The surface covered by the binder lies on a class E sortase from Propionibacteriales, one of a family of bacterial enzymes that attach proteins to the cell envelope. It is a mixed surface, with greasy strand residues bordered by charged loops and part of a helix.

Target sequence: MVGEDVVALIRIPRFGDDYIIPVLEGTGDKVLGEGLGHFDDTAAPGQEGNFAVAGHRVTHGEPFRNMPKLEKGDQIIVETREATYTYGLINGGDSLEVTSQAGWVLDPLPKNPDGGFEPEQVPGSKLLTLIACAEVFHTDNRLIAFGELVETTPRG

Starting binder, 81 residues: MDVWEEFKEEFKDEPGYKFLEKPLKTMVFILEIYADASKEQLTKLLKRYIERALSELKNPKFKKAVKDILFPEMKKLLKSR

Co-folded model of the target and the binder:
């Protein structure tokens, strides 16, 4: 087998019961051409901090094609070898758009420098960030959805 | 030898060529995640995943070639459990 290791599967019920997409480690062009990429300097699923993943909306299989249809409260289900982590979105998938330079969305506890939407500033939060772009990850504006961990179900 | 290398060479110019390596790794990961599921439950899940992956492909010859790799591989993986 070739390519990067799969570190998680993501299910998104809003996108259908059959929506299952792998998350690979890293966000280089090779990874994002194969699925979703985990920002390797951000938290692992279920941990304190911010589990941040990126995906394309328009190209490379369009894993986040339906990102704008996500609503506050929607579930993002992250399956790992250790557990199932269920996150609830705290904003809609078309409600926050930032430039490719907005590194703050990857911070362990993102704080919006423009005074716009941001997660509640509670130390120790267990967050998720979905980042969707239209083409090449670094060249366009990005849709951002934040989630909070609401349930951990240990595997087995 | 191998069927995978021949497949990659024949279809290297198809849009989404690199996407095809992911389904094989994903099936292995699914089997690891759902280790306690019955063979029947896993078969349904893997078939659903494969069919979804195939639905994203537009070229019929390419789609058939992918199907002819993924379903036999699914059956092999399920048999080894």
């Amino acid at each position: 087998m070739v390519g990067e290791d799969v570190v998680a599967l993501i299910r998104i019920p809003r996108f259908g019961d059959d929506y299952i997409i792998p998350v690979l480690e890293g966000t280089g062009d090779k990874v994002l051409g194969e699925g979703l990429g985990h920002f390797d300097d951000t938290a692992a699923p279920g941990q304190e901090g911010n589990f941040a993943v990126a995906g394309h909306r328009v190209t490379h299989g369009e894993p986040f094609r339906n990102m704008p249809k996500l609503e506050k409260g929607d579930q993002i289900i992250v399956e790992t070898r250790e557990a199932t982590y269920t996150y609830g979105l705290i904003n809609g998938g078309d409600s926050l758009e930032v430039t490719s330079q907005a590194g703050w969305v990857l911070d362990p506890l993102p704080k919006n420098p423009d005074g716009g939407f941001e997660p509640e500033q509670v130390p120790g939060s267990k967050l998720l960030t979905l980042i969707a772009c239209a083409e090449v990850f670094h060249t366009d504006n990005r849709l951002i959805a934040f989630g909070e961990l609401v349930e951990t179900t240990p595997r087995g | 030898m191998d069927v995978w290398e021949e497949f990659k060479e024949e279809f290297k110019d198809e849009p989404g060529y690199k996407f095809l390596e992911k389904p094989l790794k994903t099936m292995v990961f699914i089997l690891e995640i759902y280790a306690d599921a019955s063979k029947e439950q896993l078969t349904k899940l893997l078939k659903r995943y494969i069919e979804r992956a195939l639905s994203e492909l537009k070229n019929p010859k390419f789609k058939k070639a992918v199907k002819d790799i993924l379903f036999p591989e699914m059956k092999k993986l399920l048999k080894s459990r």

The greasy part of the target's surface includes Val7, Ala8 and Leu9 on one strand and Ile21, Pro22 and Leu24 on another. Acidic residues sit around it: Glu4 and Asp5 in one loop, Asp17 and Asp18 in a second, Glu34 on a helix and Glu79 on a strand. Arg11, Arg81 and Arg155 add positive charge. Such a surface can offer a binder both hydrophobic contact and charge pairing. Both the structures and the effects described here were predicted by computer and judged at the modelled interface; nothing was measured. The starting binder had no confidently predicted pose, so its contacts could not be read.

## Trial 1: K25R/I30Y

Both replacements fell on the binder's helix 2. K25R kept a positive charge but changed its shape, while I30Y exchanged a greasy aliphatic side chain for a larger aromatic one with a hydroxyl. What Lys25 and Ile30 had touched was unknown, since the starting pose was uncertain.

Put simply, K25R/I30Y was predicted to make this binder stick to the target less tightly. The working design stayed as it was. The new pose was uncertain too, so no contact explained the loss, and the two replacements could not be separated.

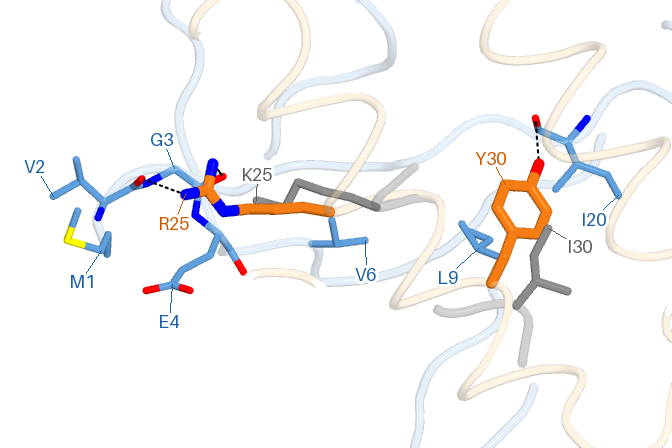
Close-up of K25R and I30Y, with the old side chains in gray, the new ones in orange and target residues, including Glu4, Leu9 and Ile20, in blue. Here and below, any dashes link polar atoms that lie close in one sampled model; the description keeps to bonds found in a majority of the models.

## Trial 2: K18Q/F19M

These replacements sat at the start of helix 2. K18Q removed a positive charge but kept a polar side chain; F19M replaced an aromatic ring with a flexible, still greasy chain. Neither old residue had a dependable contact to lose.

The predicted outcome of K18Q/F19M for engagement of the target was no change, and the replacements were not kept. The pose remained unclear. Both were fairly mild changes in character, which may be why little happened.

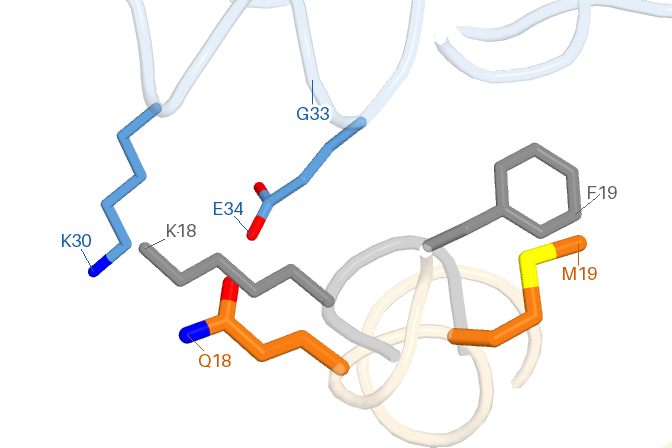
Close-up of K18Q and F19M near the target's Lys30, Gly33 and Glu34.

## Trial 3: E56R

A single replacement on helix 3 turned a negative side chain into a positive one. Glu56 could not be assigned a partner on the target.

The E56R variant was predicted to bind the target about as well as the working design, which therefore stayed unchanged. Arg56 had no reliable placement either. Reversing a charge can matter greatly at a settled interface, but without one this result said little about what position 56 needed.

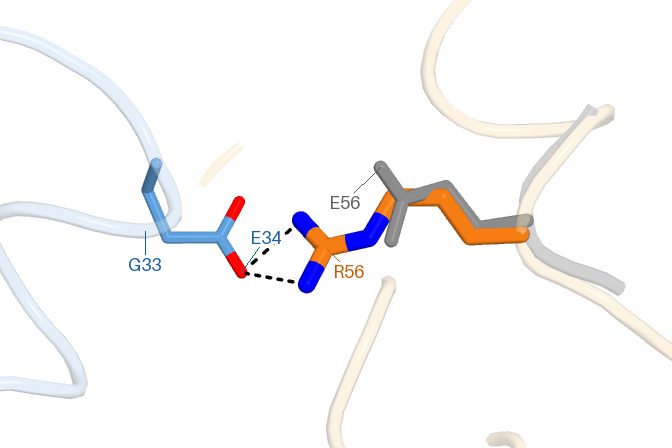
Close-up of E56R, the old binder laid onto the new pose, with the target's Gly33 and Glu34.

## Trial 4: E32K/R48E/Y49W

Two charges were reversed here: E32K on helix 2 and R48E on helix 3. Beside the latter, Y49W enlarged an aromatic side chain. The contacts of all three original residues were still unresolved.

Consider E32K/R48E/Y49W, which was predicted to worsen binding. None of the three was carried forward. No trustworthy new contacts appeared. One possible reason is that the reversed charges suited the target's charged surface poorly, but the trial could not say which replacement did the harm.

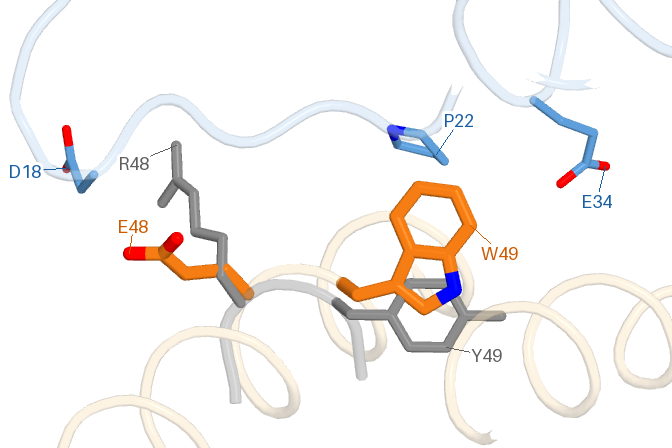
Close-up of R48E and Y49W, the old binder laid onto the new pose, with the target's Asp18, Pro22 and Glu34.

## Trial 5: F29N/Y34F

F29N, in the middle of helix 2, replaced a greasy aromatic ring with a small polar amide. Y34F, in the loop after that helix, removed only a hydroxyl. The partners of Phe29 and Tyr34 were not yet known.

With F29N/Y34F, predicted binding came out weaker than for the working design, so Phe29 and Tyr34 were retained. The new model gave no firm contacts. The loss of a greasy ring at position 29 may have contributed, though Y34F was changed at the same time.

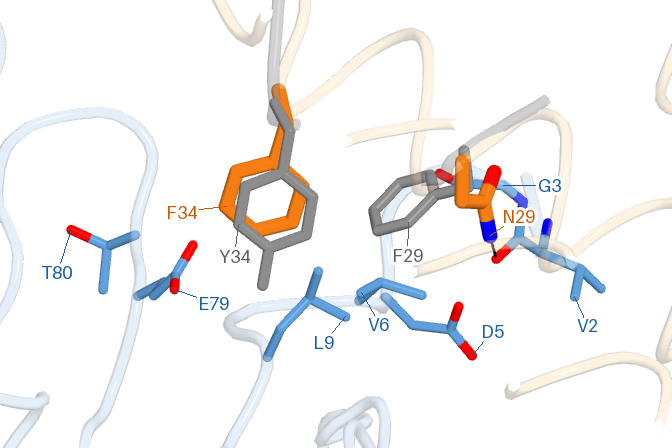
Close-up of F29N and Y34F, the old binder laid onto the new pose, with target residues including Val6, Leu9 and Glu79.

## Trial 6: K18I/Y34V/R52Q

K18I put a greasy side chain in place of a charged one on helix 2. Y34V removed the loop's aromatic ring altogether, and R52Q made a helix 3 position neutral while leaving it polar. As before, the old contacts could not be established.

Assessed K18I/Y34V/R52Q; the binder was predicted to underperform the working design, which was left alone. With the new pose equally unsettled, the cause stayed open. Position 34 had now lost its tyrosine in two weaker variants, each time alongside other replacements.

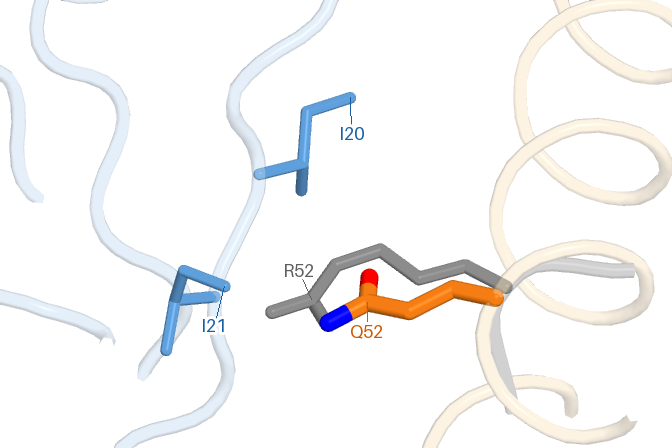
Close-up of R52Q, the old binder laid onto the new pose, with the target's Ile20 and Ile21.

## Trial 7: F19W/R52L/E56D

F19W exchanged one aromatic side chain for a larger one on helix 2. On helix 3, R52L replaced a positive charge with a greasy chain, and E56D shortened an acidic side chain without changing its charge. None of the original residues had a defined partner.

Put simply, F19W/R52L/E56D was predicted to leave this binder sticking to the target just as before. The replacements were dropped. No clear pose emerged, so the lack of effect could mean that each was neutral or that opposing effects cancelled.

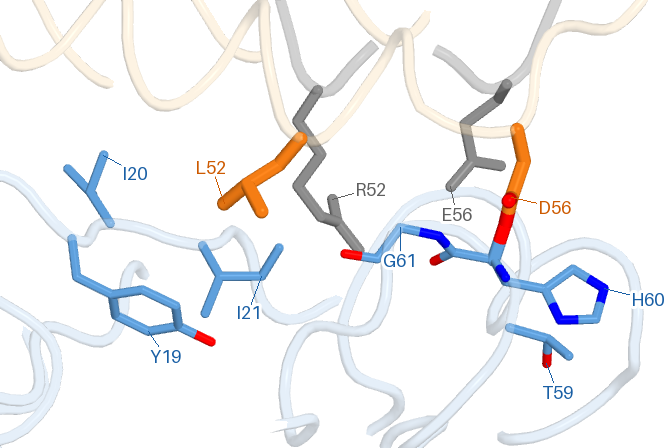
Close-up of R52L and E56D, the old binder laid onto the new pose, with target residues including Ile21, His60 and Gly61.

## Trial 8: E21F/R52K

E21F changed an acidic helix 2 residue to a large greasy one, while R52K kept the positive charge at position 52. The roles of Glu21 and Arg52 in the working design remained unreadable.

The predicted outcome of E21F/R52K for engagement of the target was no change, and neither replacement was adopted. In the new model, Phe21 made no lasting contact with the target. Lys52 lay near the target's Arg65, another positive residue. Like charges repel, so a lysine there probably had little to offer.

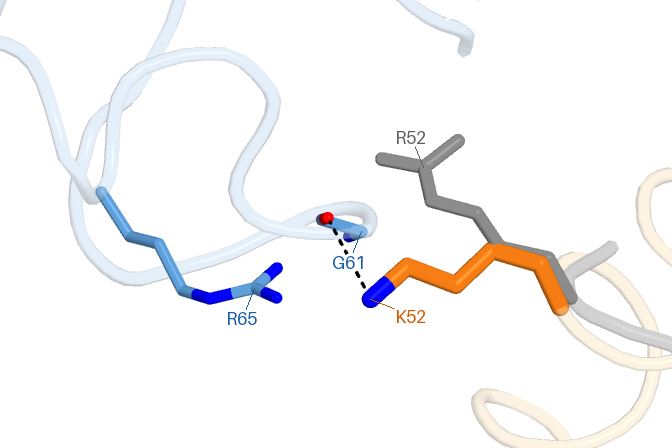
Close-up of R52K, the old binder laid onto the new pose, with the target's Gly61 and Arg65.

## Trial 9: F29Y/R52W/E73S

F29Y added a hydroxyl to the ring on helix 2. R52W replaced a charged chain on helix 3 with a large aromatic one, and E73S swapped an acid for a small polar residue on helix 4. No old contacts were available for comparison.

The F29Y/R52W/E73S variant was predicted to bind the target more avidly than the working design, and all three replacements were carried forward. The model now showed Tyr29 against Val6, Ala8, Leu9 and Arg81, with its side chain hydrogen-bonded to the backbone of Val7. Trp52 lay against Ile21, Gly33, Glu34, Gly35, Gly61 and Pro63, and its side chain hydrogen-bonded to the backbone of Gly61. Ser73 had no steady partner. The broad aromatic contacts probably helped, but the trial did not divide the credit.

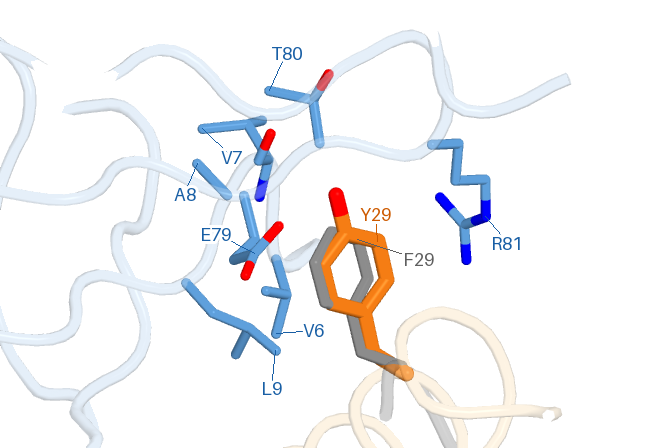
Close-up of F29Y with target residues including Val6, Val7, Leu9 and Arg81.

## Trial 10: I33V/A35K

Ile33, near the end of helix 2, touched the target's Leu9, Glu79, Thr80, Arg81 and Arg155, and its backbone hydrogen-bonded to Arg155. I33V trimmed this side chain slightly. A35K put a long charged chain in the following loop, where Ala35 had made no steady contact.

Consider I33V/A35K, which was predicted to improve binding. Both replacements entered the working design. Val33 kept its contacts with Leu9, Glu79 and Arg155 and the backbone hydrogen bond, but no longer reached Thr80 or Arg81. Lys35 only grazed Arg155. Elsewhere, the binder's Lys22 gained contact with Glu34, and Tyr29 with Thr80. These modest shifts did not clearly explain the gain.

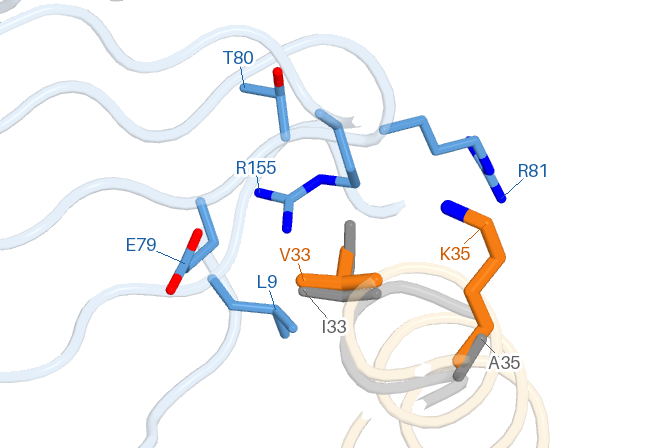
Close-up of I33V and A35K with the target's Leu9, Glu79, Thr80, Arg81 and Arg155.

## Trial 11: E21P/E32V/Y49H

Glu21 had no steady contact, Glu32 formed a salt bridge with the target's Arg81, and Tyr49 rested against Pro22. E21P placed a proline in helix 2, E32V removed a negative charge, and Y49H replaced a phenol ring with a smaller, more polar one.

With E21P/E32V/Y49H, predicted binding came out far weaker than for the working design, and none of the three was kept. The confident pose disappeared, taking all readable contacts at these positions with it. Proline fits poorly inside a helix, and Val32 could not pair with Arg81; either may have contributed, but the trial did not separate them.

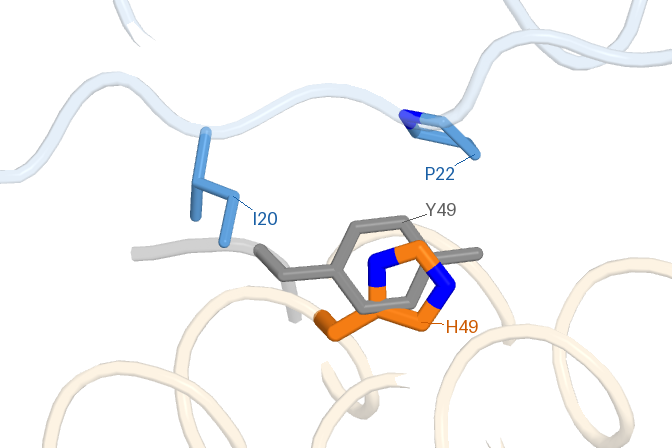
Close-up of Y49H with the target's Ile20 and Pro22.

## Trial 12: E56Q

Glu56, on helix 3, made only slight contact with the target's Gly33. E56Q kept nearly the same size and shape but replaced the negative acid with a neutral amide.

Assessed E56Q; the binder was predicted to outperform the working design by a wide margin. Gln56 was carried forward. Its side chain now hydrogen-bonded to the backbone of Gly61, close to Trp52's contacts. As the only replacement, E56Q could be credited with the gain. A neutral amide probably suited this polar spot, with acidic Glu62 next in sequence, better than another negative charge.

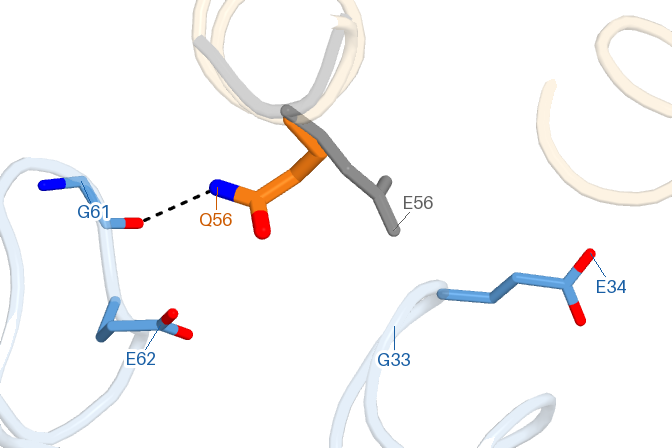
Close-up of E56Q with the target's Gly33, Glu34, Gly61 and Glu62.

## Trial 13: K22V/Y29F/L45I

Lys22 formed a salt bridge with Glu4, hydrogen-bonded through its side chain to the same residue's backbone, and also touched Leu24 and Glu34. Tyr29 lay on Val6, Ala8, Leu9, Thr80 and Arg81, with side-chain hydrogen bonds to the backbones of Val7 and Arg81. Leu45, on helix 3, met Arg11, Asp18 and Ile20. K22V removed a charge, Y29F a hydroxyl, and L45I changed only the branching of a greasy chain.

Put simply, K22V/Y29F/L45I was predicted to make this binder stick to the target less tightly, and the working design was unchanged. Val22 kept Leu24 and Glu34, Phe29 kept its greasy surroundings and added Val7, and Ile45 kept only Ile20. Lys25, Val33 and Tyr34 picked up contacts, but Lys44 lost a salt bridge with Asp17 and Gln56 its hydrogen bond to Gly61. Those two losses may have outweighed the gains.

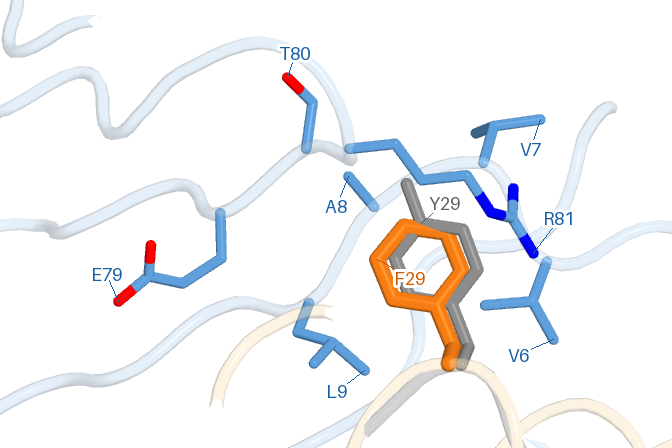
Close-up of Y29F with target residues including Val7, Leu9, Thr80 and Arg81.

## Trial 14: K22F

This trial changed position 22 alone, starting again from Lys22 with its salt bridge and backbone hydrogen bond to Glu4 and its contacts with Leu24 and Glu34. K22F replaced the charged chain with a bulky aromatic ring.

The predicted outcome of K22F for engagement of the target was a loss, so Lys22 stayed. Phe22 reached Val6, Pro22, Leu24 and Glu34 but gave up Glu4, and Tyr29 lost its hydrogen bond to the backbone of Arg81. More greasy contact did not compensate, perhaps because the large ring disturbed its surroundings.

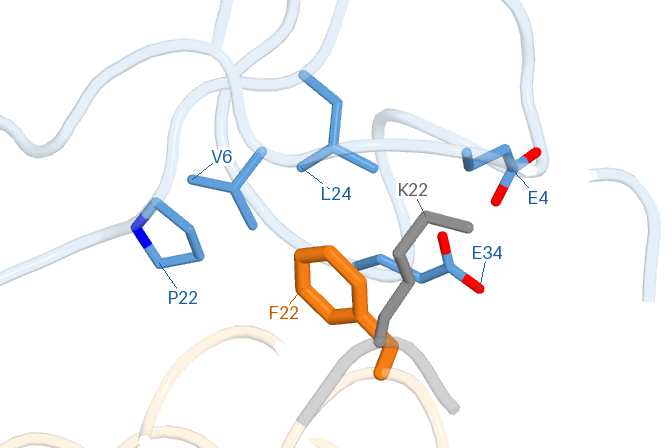
Close-up of K22F with the target's Glu4, Val6, Pro22, Leu24 and Glu34.

## Trial 15: Y29F/L78I

Tyr29 still had its greasy contacts and its two hydrogen bonds to the backbones of Val7 and Arg81. Leu78, on helix 4, had no steady contact. Y29F removed the hydroxyl; L78I reshaped a greasy side chain away from the target.

The Y29F/L78I variant was predicted to bind the target about as well as the working design, and neither replacement was adopted. Phe29 remained against Val6, Ala8, Leu9 and Arg81 but lost Thr80 and both hydrogen bonds. Ile78 still had no partner. The aromatic ring therefore appeared to matter more than the hydroxyl.

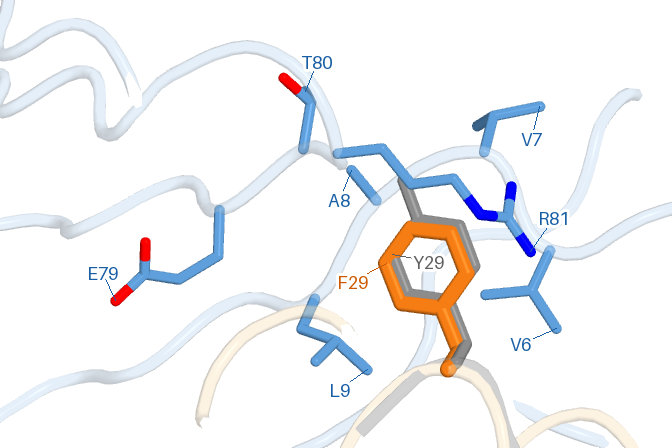
Close-up of Y29F with target residues including Val6, Ala8, Leu9 and Arg81.

## Trial 16: E21R/K22V/Q41E

Glu21 and Gln41 had no steady contacts, while Lys22 held its salt bridge and hydrogen bond to Glu4 and touched Leu24 and Glu34. E21R reversed a charge, K22V introduced a compact greasy side chain, and Q41E added a negative charge on helix 3.

Consider E21R/K22V/Q41E, which was predicted to improve binding. All three replacements were carried forward. Val22 still touched Glu4, Leu24 and Glu34, though without the polar links. Arg21 came near the target's Lys30, a pairing of like charges that should not help by itself, and Glu41 remained without a partner. The contacts did not account for the gain, nor could it be assigned to one replacement.

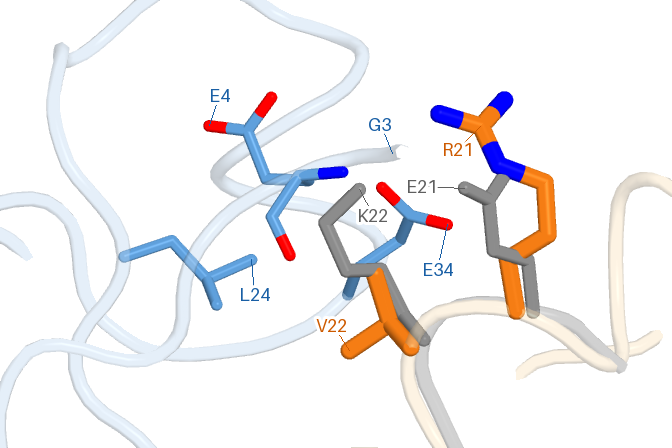
Close-up of E21R and K22V with the target's Gly3, Glu4, Leu24 and Glu34.

## Trial 17: T26V/L45I

Thr26, on helix 2, touched the target's Pro22, and Leu45 touched Asp18. T26V exchanged a hydroxyl for a methyl group, while L45I again altered the shape of a greasy chain.

With T26V/L45I, predicted binding came out weaker than for the working design, and both replacements were rejected. Val26 stayed on Pro22, while Ile45 moved from Asp18 to Ile20. Val33 and Tyr34 gained contacts, and Gln56 a hydrogen bond to the backbone of Gly33. Against that, Ile30 lost Ile20, Arg48 lost Tyr19, and Lys44 lost its salt bridge with Asp17. The missing charge pair may have been part of the cause.

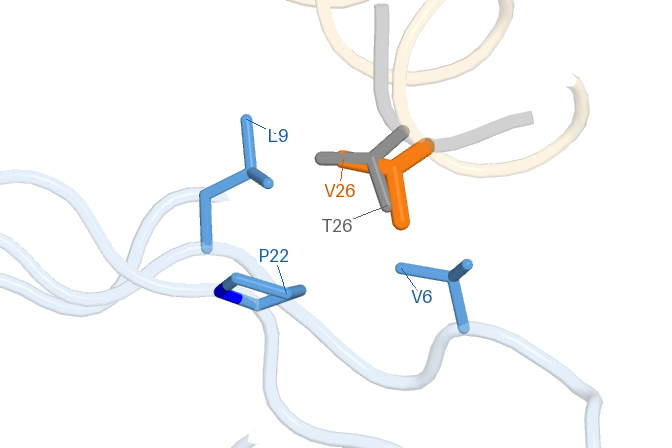
Close-up of T26V with the target's Val6, Leu9 and Pro22.

## Trial 18: T26V/D36N/R48L

Thr26 touched Pro22, Asp36 had no steady contact in its loop, and Arg48 lay against Asp18 and Tyr19 while forming a salt bridge with Asp18. T26V was tried again, D36N neutralized an acid, and R48L replaced a positive charge with a greasy chain.

Assessed T26V/D36N/R48L; the binder was predicted to underperform the working design by a wide margin, and none of the replacements was kept. Val26 held its place, Asn36 remained without a partner, and Leu48 touched only Asp18. Lys44 also lost its salt bridge with Asp17. Lys25, Val33 and Trp52 each gained a contact, but weaker charge pairing with the acidic loop probably cost more.

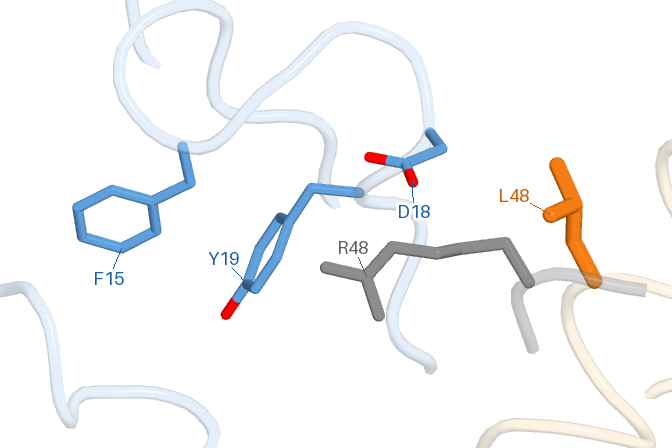
Close-up of R48L with the target's Phe15, Asp18 and Tyr19.

## The final design

The best design overall was the one reached in trial 16, carrying E21R, K22V, F29Y, I33V, A35K, Q41E, R52W, E56Q and E73S. It was predicted to bind far better than the starting binder, with a confident interface.

Final binder: MDVWEEFKEEFKDEPGYKFLRVPLKTMVYILEVYKDASKEELTKLLKRYIEWALSQLKNPKFKKAVKDILFPSMKKLLKSR

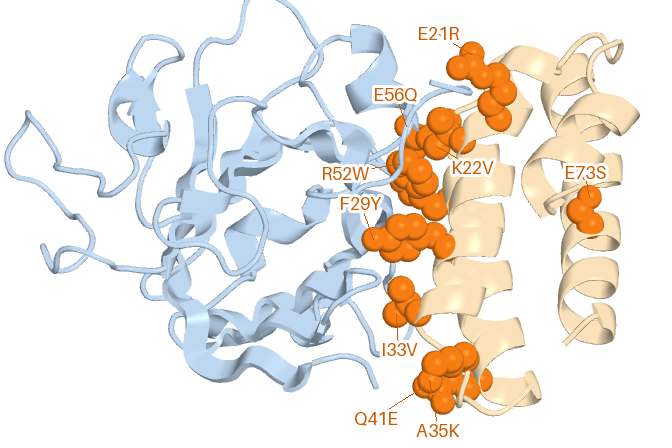
The whole final complex, with the target in pale blue, the binder in pale orange and the side chains that differ from the start as orange spheres.

## What this target wants from a binder

The predictions favored a greasy, aromatic center flanked by matched charges. Position 29 wanted an aromatic ring against Val6, Ala8 and Leu9; tyrosine and phenylalanine served about equally, while asparagine appeared in a weaker pair. Tryptophan at 52 covered Ile21, Glu34 and Pro63, although it arrived with other replacements. Glutamine at 56 had the clearest support, having been tested alone in a settled pose.

On helix 3, the predictions favored positive side chains facing the target's acidic loop: Arg48 with Asp18 and Lys44 with Asp17. Glutamate and leucine at 48 both appeared in weaker combinations. Leucine at 45 was also the safer choice, since isoleucine twice accompanied a loss. On helix 2, Glu32 paired with Arg81, and both lysine and valine there coincided with losses. Lys25 paired with Asp5 in the final model.

Smaller greasy side chains suited the edges, with valine at 33 and, more tentatively, at 22, where phenylalanine alone was worse. Tyrosines at 34 and 49 were worth keeping, because every combination that replaced them was predicted to be weaker. The main things to avoid were losing positive charge beside Asp17 and Asp18, adding bulk at 22, and, with less certainty, placing proline within helix 2.